# Designing a minibinder against an OmpA-like domain

Our target was an OmpA-like domain-containing protein from Pseudomonadales.

Target sequence: MKKIIFLLSLAVLAGCSGAPRESVGASDKKPLTPKQEVEALAGETKAWLDRYEPKLKAAIEGSGFTLERRRNVLAVHMPVKGGFNPDRPQMLMPAKLGPLTKLAKIAEQDADAAVLVLGHADSSGAAEQNLKLSEQRAMAVASIFRLSGLQRDRMLLKGMGSNMPRAANDSAAGRELNRRVEIILTPKNTLVALMNFYNQPAQPTLVADQTSKPKAN

Starting binder: DLIKKVEKLLKKYDGKDFEKFFEKGAEELEKIFEEADDDDSDEINKEKFKILKRLFKRFIKLAKDDDFDDEEGQVLLENLKNFFLYFLK

Predicted structure:
Amino acid sequence: MKKIIFLLSLAVLAGCSGAPRESVGASDKKPLTPKQEVEALAGETKAWLDRYEPKLKAAIEGSGFTLERRRNVLAVHMPVKGGFNPDRPQMLMPAKLGPLTKLAKIAEQDADAAVLVLGHADSSGAAEQNLKLSEQRAMAVASIFRLSGLQRDRMLLKGMGSNMPRAANDSAAGRELNRRVEIILTPKNTLVALMNFYNQPAQPTLVADQTSKPKAN
Amino acid sequence: DLIKKVEKLLKKYDGKDFEKFFEKGAEELEKIFEEADDDDSDEINKEKFKILKRLFKRFIKLAKDDDFDDEEGQVLLENLKNFFLYFLK
Repeated sequence: MKKIIFLLSLAVLAGCSGAPRESVGASDKKPLTPKQEVEALAGETKAWLDRYEPKLKAAIEGSGFTLERRRNVLAVHMPVKGGFNPDRPQMLMPAKLGPLTKLAKIAEQDADAAVLVLGHADSSGAAEQNLKLSEQRAMAVASIFRLSGLQRDRMLLKGMGSNMPRAANDSAAGRELNRRVEIILTPKNTLVALMNFYNQPAQPTLVADQTSKPKAN
Repeated sequence: DLIKKVEKLLKKYDGKDFEKFFEKGAEELEKIFEEADDDDSDEINKEKFKILKRLFKRFIKLAKDDDFDDEEGQVLLENLKNFFLYFLK
């Protein structure tokens, strides 16, 4: 009765693909880590990045934002200082509306473009509060992209709290670099892989070993 | 005067009345924008006001298309309120 149904289901899964060893062998390939998934897409994205890098540079000129090119994405760093109201720390400074709408327009005009917005904090203060505030800041920036025409399915956001520092947290200068919103422009087909990377549990901070230079301008 | 009209309207619908703002407040705000377009405002204020008007019209379109949840809608509305109060000073 139920044993027959159970056995048929198992046999269909195993037997239909030939020898079980062959099926398992075909799926023996270890799944890529989220970081490896992102890196595997890098070669496909180079020409796309080359096309968009000068457009992003022009859009952020004079704004106080910086541009970092990574192998597989273009990342705009919006500092919290000057970008958010010090008295209402989740609220955007209106002066940043211009550069943000320019960035949003660049992304909106290419149906294959997507945006990931990440809020970041330094390691000072309570972790739960840092997570919430960084998410509120990411949402505030993302809202300008939505208002500028970017559709929901081409955008994701996340508050990272202090989980992904760009600089050492043991200095005031490093903490200021860590307090930022990161706006990642990427091809649509890499968005899920990027989100999987940033959804990983907090990684040990390489605070003393920040040897990679961001490609700023 | 214009700033006071916008501030009073947005305060009337602040926070918990997003749905009610969409039904009635949006139409009232559009009328205020149309009156401001005819006003003798300086060039800097006209450009800022044009940007805010564009963002507001987009907000209304997203709401009509049901293209955001209540939390996102509240953030969008608060950002628009803050930009109006800041830019129209």

Every structure and binding change here came from a model's prediction of the interface, not from measurement.

## Variant 1

We began with Phe59→Glu in the binder's third helix, and predicted binding was sharply reduced. The phenylalanine had only grazed target Leu147, yet with glutamate the model could not place the binder reliably. A charge here may have disrupted the binder's own hydrophobic packing.

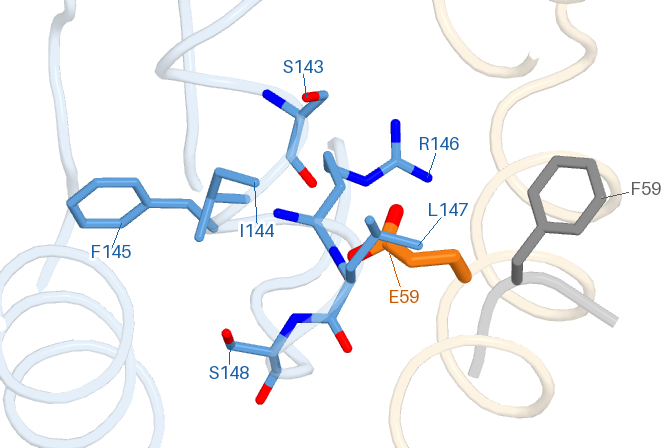
Phe59→Glu overlaid on the earlier pose near target Leu147, with the old side chain gray, the new one orange and target residues blue. Dashes in these pictures mark polar contacts in a single prediction; the text goes by what most predictions agree on, which may be fewer bonds.

## Variant 2

Asp14→Glu, in a binder loop, ranked better and gave us a new template. Neither residue touched the target consistently, so the contacts did not explain the gain.

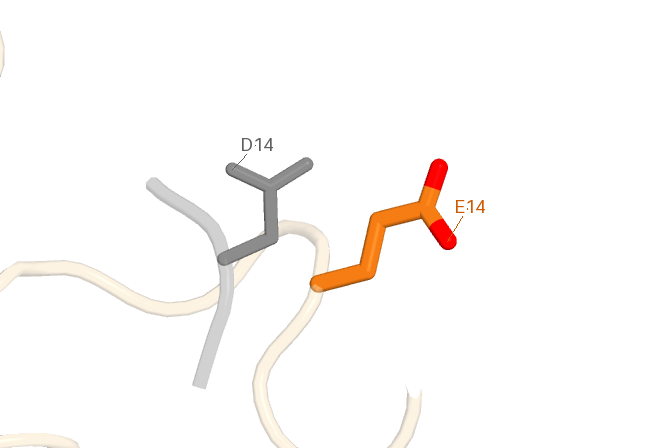
Asp14→Glu, with no target residue close enough to show.

## Variant 3

With Val75→Phe/Phe83→Ile/Lys89→Gln, the modelled interface improved. On the binder's fourth helix, Val75 had touched only target Met139, whereas the larger ring also reached Gln90, Met91, Gln136 and Ala140. Ile83 held on to target Leu92, Pro94 and Leu97 but lost Ile144, and binder Asn79 picked up target Met91. Position 89 made no lasting contact either way.

Broader packing at 75 was a plausible cause, though not an isolated one. All three mutations entered the template.

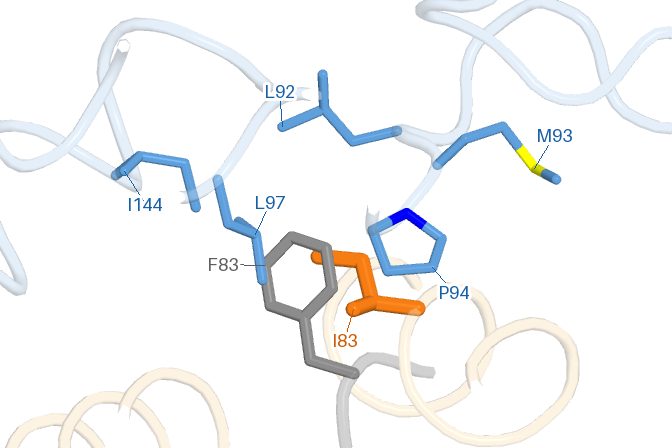
Phe83→Ile beside target Leu92, Pro94, Leu97 and Ile144.

## Variant 4

Glu72→Ile/Asn82→Phe, both in the fourth helix, ranked worse. Glu72 had formed salt bridges with target Arg146 and Arg152, while isoleucine merely brushed Met139. Asn82 had hydrogen-bonded to target Asn85 and the Leu92 backbone, while phenylalanine offered only packing, against Asn85, Met91 and Met93. Binder Asp67 also lost its backbone hydrogen bond to target Arg152. Any of these polar losses could have mattered.

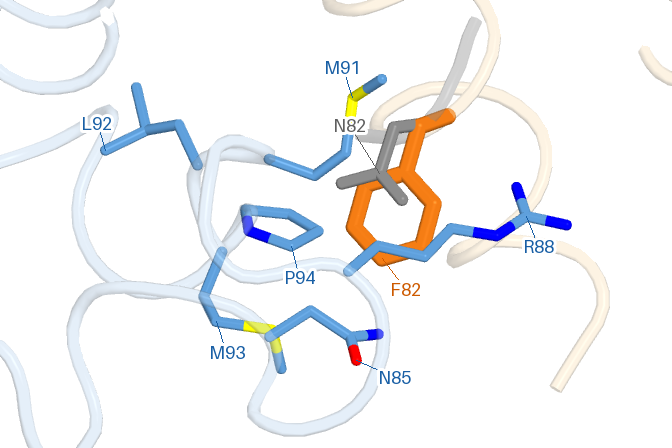
Asn82→Phe near target Asn85, Met91, Leu92 and Met93.

## Variant 5

Leu55→Ile, in the third helix, left predicted binding essentially unchanged. Both isomers rested against target Leu97 and Leu147, which apparently accepted either shape, although binder Phe87 lost touch with target Pro94. The template kept leucine.

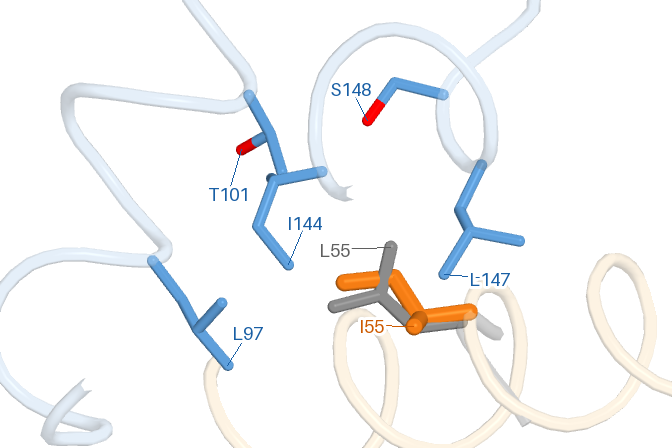
Leu55→Ile facing target Leu97 and Leu147.

## Variant 6

With Leu76→Pro, the modelled interface deteriorated badly. Leucine had sat against target Ser143 and Leu147; the variant had no dependable docked position. Proline lacks the backbone amide hydrogen that a helix uses, so it probably distorted the binder's fourth helix.

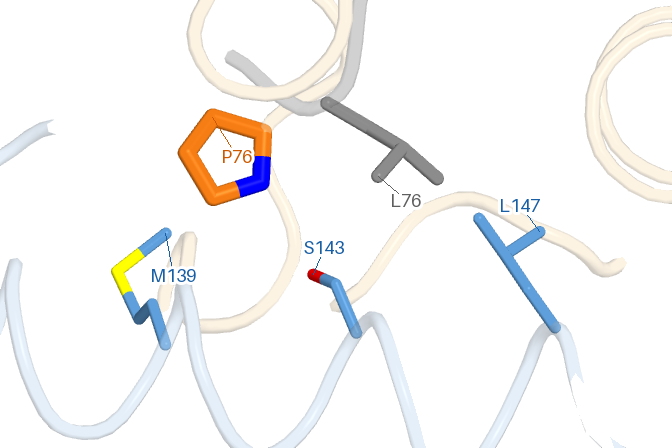
Leu76→Pro overlaid on the earlier pose, near target Met139, Ser143 and Leu147.

## Variant 7

Asp67→Glu/Asn82→Ile reduced predicted binding. In its binder loop, Glu67 preserved the salt bridge to target Arg146 and the backbone hydrogen bond to Arg152, adding another to Arg146. Ile82 still touched target Met91 but lost asparagine's hydrogen bonds, and binder Glu72 lost its bridge to target Arg152. Suspicion again fell on position 82, though it had not changed alone.

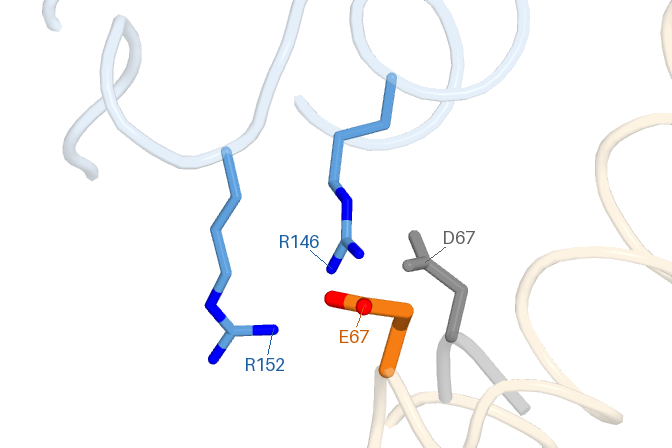
Asp67→Glu with target Arg146 and Arg152.

## Variant 8

Next came Leu62→Ile/Leu80→Lys, which ranked far worse. Leu62 had skimmed target Arg146 and Leu147, and Leu80 had leaned on Leu147; now the binder's placement was uncertain. Putting a charge against a hydrophobic residue seemed the likelier problem, but the pair could not be disentangled.

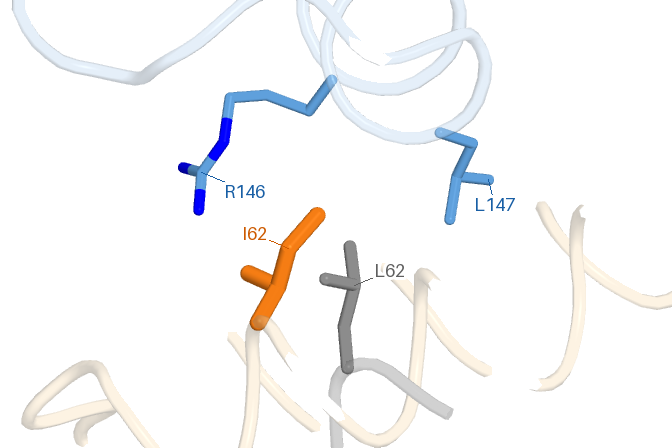
Leu62→Ile beside target Arg146 and Leu147.

## Variant 9

For Leu55→Ile/Glu72→Asp/Asn82→Trp, predicted binding was greatly reduced. Ile55 kept its contacts and had been neutral alone, which pointed to the other two. Asp72 retained the charge but lost the bridges to target Arg146 and Arg152, perhaps for lack of reach. Trp82 lay against target Asn85, Arg88 and Met91 without asparagine's hydrogen bonds.

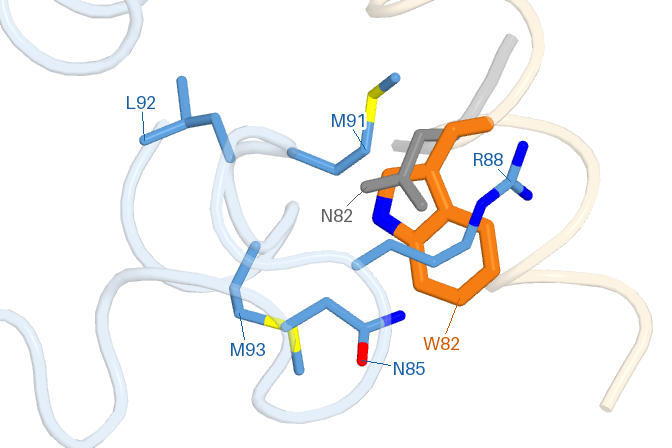
Asn82→Trp among target Asn85, Arg88 and Met91.

## Variant 10

Arg58→Leu/Phe68→Leu ranked much worse. In the third helix, Leu58 kept target Leu147 and added Ser148. In the loop, Phe68 had packed against target Arg146, whereas leucine only grazed Arg146 and Arg152. Binder Phe75 and Asn79 also lost target Gln136 and Met91, respectively. Aromatic rings pair well with arginine, so losing one may have contributed.

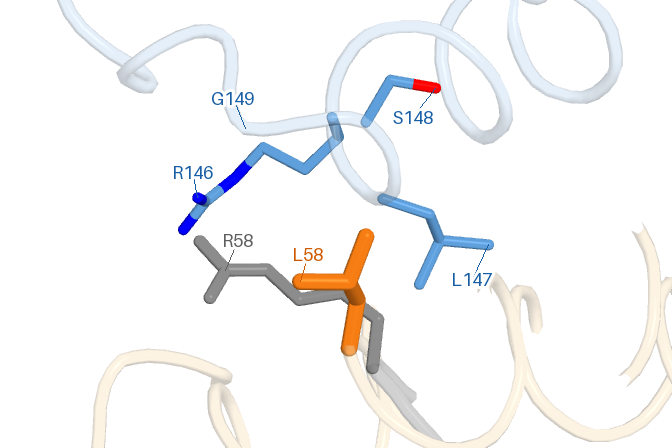
Arg58→Leu near target Leu147 and Ser148.

## Variant 11

Asp67→Glu/Leu76→Ile improved predicted binding, and both mutations joined the template. Glu67 kept the salt bridge to target Arg146 without the backbone bond to Arg152, while Ile76 kept target Ser143 but not Leu147. These contacts did not account for the gain. Still, seeing Glu67 tolerated here strengthened the case against Ile82 in variant 7.

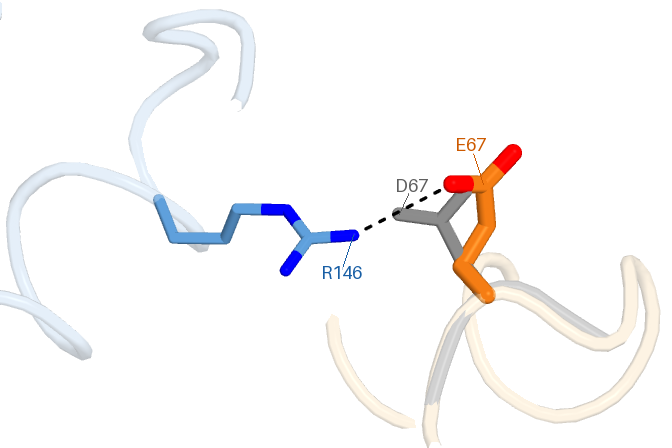
Asp67→Glu next to target Arg146.

## Variant 12

With Asn79→Lys, in the fourth helix, the modelled interface deteriorated. Asparagine had touched target Met91 and hydrogen-bonded to the Leu92 backbone; lysine scarcely reached Gln90 and Ala140. Binder Asn82 lost its hydrogen bonds too, and Phe75 lost target Gln136. New packing by binder Leu52, Ile76 and Tyr86 apparently could not compensate, suggesting that this stretch of target backbone favored short amides.

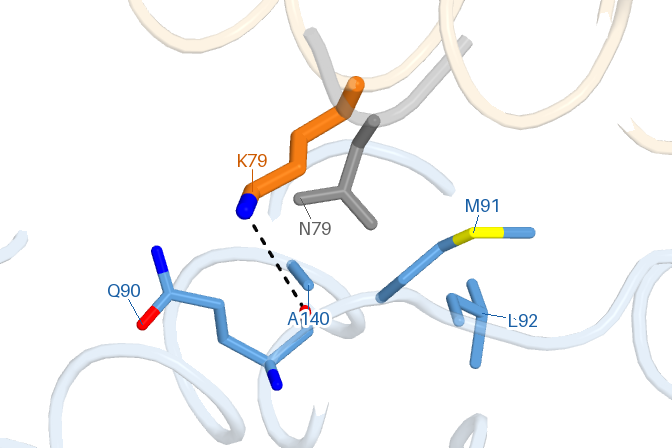
Asn79→Lys near target Gln90, Met91, Leu92 and Ala140.

## Variant 13

Phe75→Asn/Glu78→Asn/Leu80→Ala strongly reduced predicted binding. Asn75 retained target Met139 but lost Gln136 and Ala140, while positions 78 and 80 let go of target Met91 and Leu147, respectively. Among other shifts, binder Glu67 lost its salt bridge. Shrinking three side chains probably stripped too much packing from the fourth helix, with each one's share unknown.

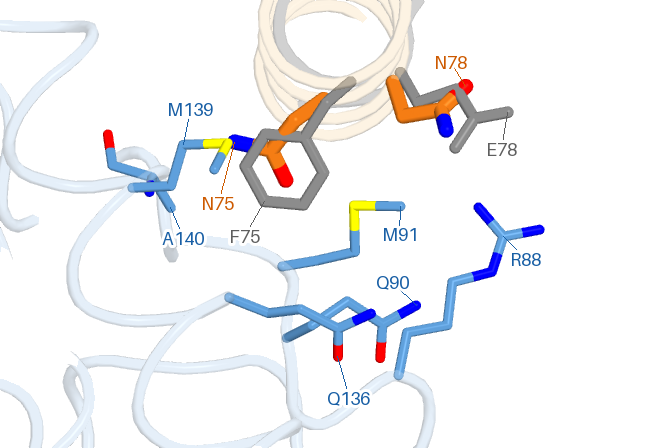
Phe75→Asn/Glu78→Asn opposite target Met91, Gln136, Met139 and Ala140.

## Variant 14

Asp38→Lys/Tyr86→Lys ranked better and became the template. Position 38, in the second helix, had no stable target contact before or after. Lys86 gave up tyrosine's contact with target Asn85 but still lay against Met93 and Pro94, presumably through its hydrocarbon stem. Binder Phe75 regained target Gln90 and Met91, and Phe87 reached target Leu97, so the benefit may have been indirect.

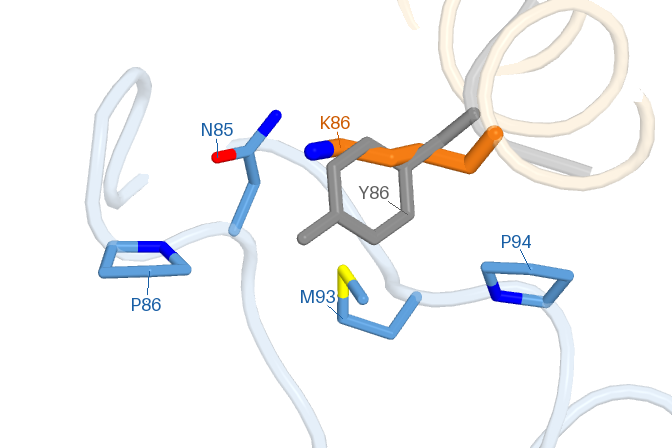
Tyr86→Lys beside target Asn85, Met93 and Pro94.

## Variant 15

With Arg58→Trp, the modelled interface deteriorated severely. Arginine had touched target Leu147, and tryptophan added Leu97 and Ile144, so the contacts offered no obvious explanation. The ring's bulk or the missing charge may have been responsible.

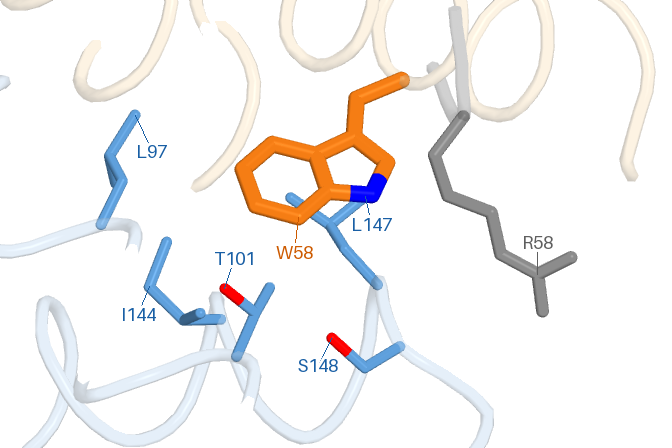
Arg58→Trp near target Leu97, Ile144 and Leu147, with the old binder overlaid on the new pose.

## Variant 16

Leu55→Phe ranked worse. The ring kept target Leu97 and Leu147 and added Ile144, but binder Phe59 lost its contact with Leu147. Since isoleucine had been tolerated, the site seemed to prefer a medium-sized aliphatic residue.

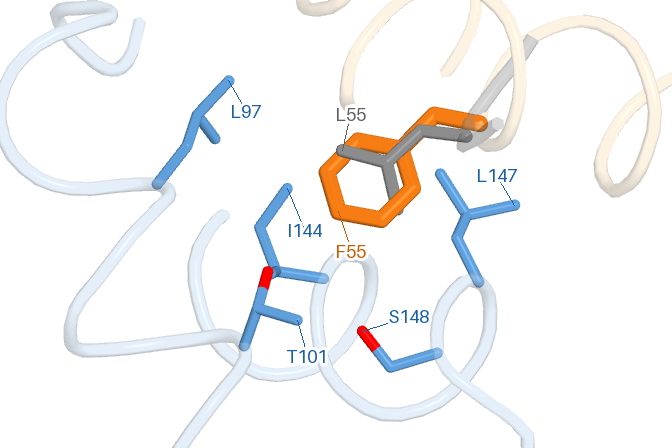
Leu55→Phe facing target Leu97, Ile144 and Leu147.

## Variant 17

After Arg58→Lys/Asp66→Gly, predicted binding was about the same, and neither mutation was kept. Lys58 still touched target Leu147, and loop position 66 remained without a steady partner, though binder Phe75 and Phe87 lost target Met91 and Leu97, respectively. Alongside the leucine and tryptophan variants, this suggested that position 58 suited a long, flexible, positive side chain.

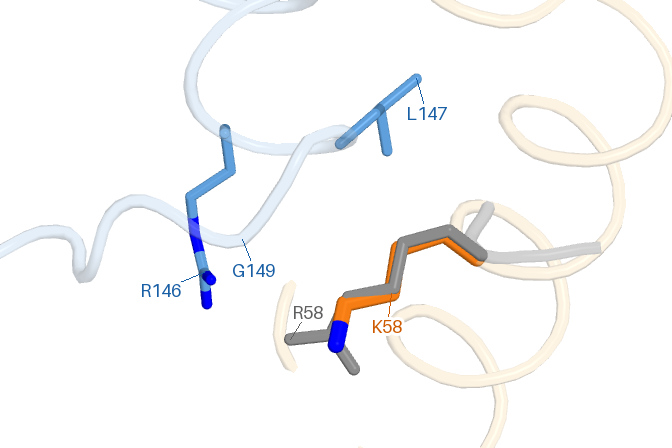
Arg58→Lys near target Arg146, Leu147 and Gly149.

## What the predictions favored

The best design was variant 14, which ranked far better than the start and had a confidently predicted interface. It carried Asp14→Glu/Asp38→Lys/Asp67→Glu/Val75→Phe/Leu76→Ile/Phe83→Ile/Tyr86→Lys/Lys89→Gln.

Final binder: DLIKKVEKLLKKYEGKDFEKFFEKGAEELEKIFEEADKDDSDEINKEKFKILKRLFKRFIKLAKDDEFDDEEGQFILENLKNIFLKFLQ

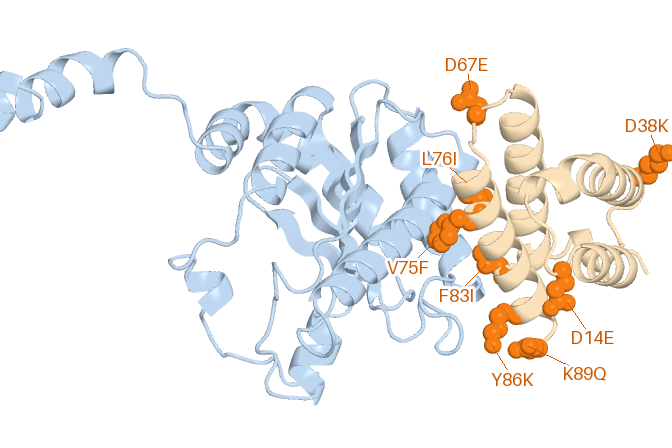
The final complex, with the target pale blue, the binder pale orange and side chains changed from the start as orange spheres.

So what did this target want? First, the predictions favored hydrophobic cover for target Pro94, Leu97 and Leu147, supplied by binder Ile51, Leu55, Phe59, Leu80, Ile83 and Phe87, with arginine or lysine at 58. An aromatic ring at binder position 75 spanned target Met91 and Met139, though it was never tested alone.

Second, they favored well-matched polar groups: the short amides of binder Asn79 and Asn82 for the target's Leu92 backbone, and an acid at 67 for target Arg146. The case for binder Glu72 was less certain, since it only changed alongside Asn82 and its bridges were absent from the final model.

Finally, they argued against proline within the fourth helix, charge at 59 and probably 80, lysine at 79, and large rings at 55 or 58. Touching more of the target did not by itself improve predicted binding.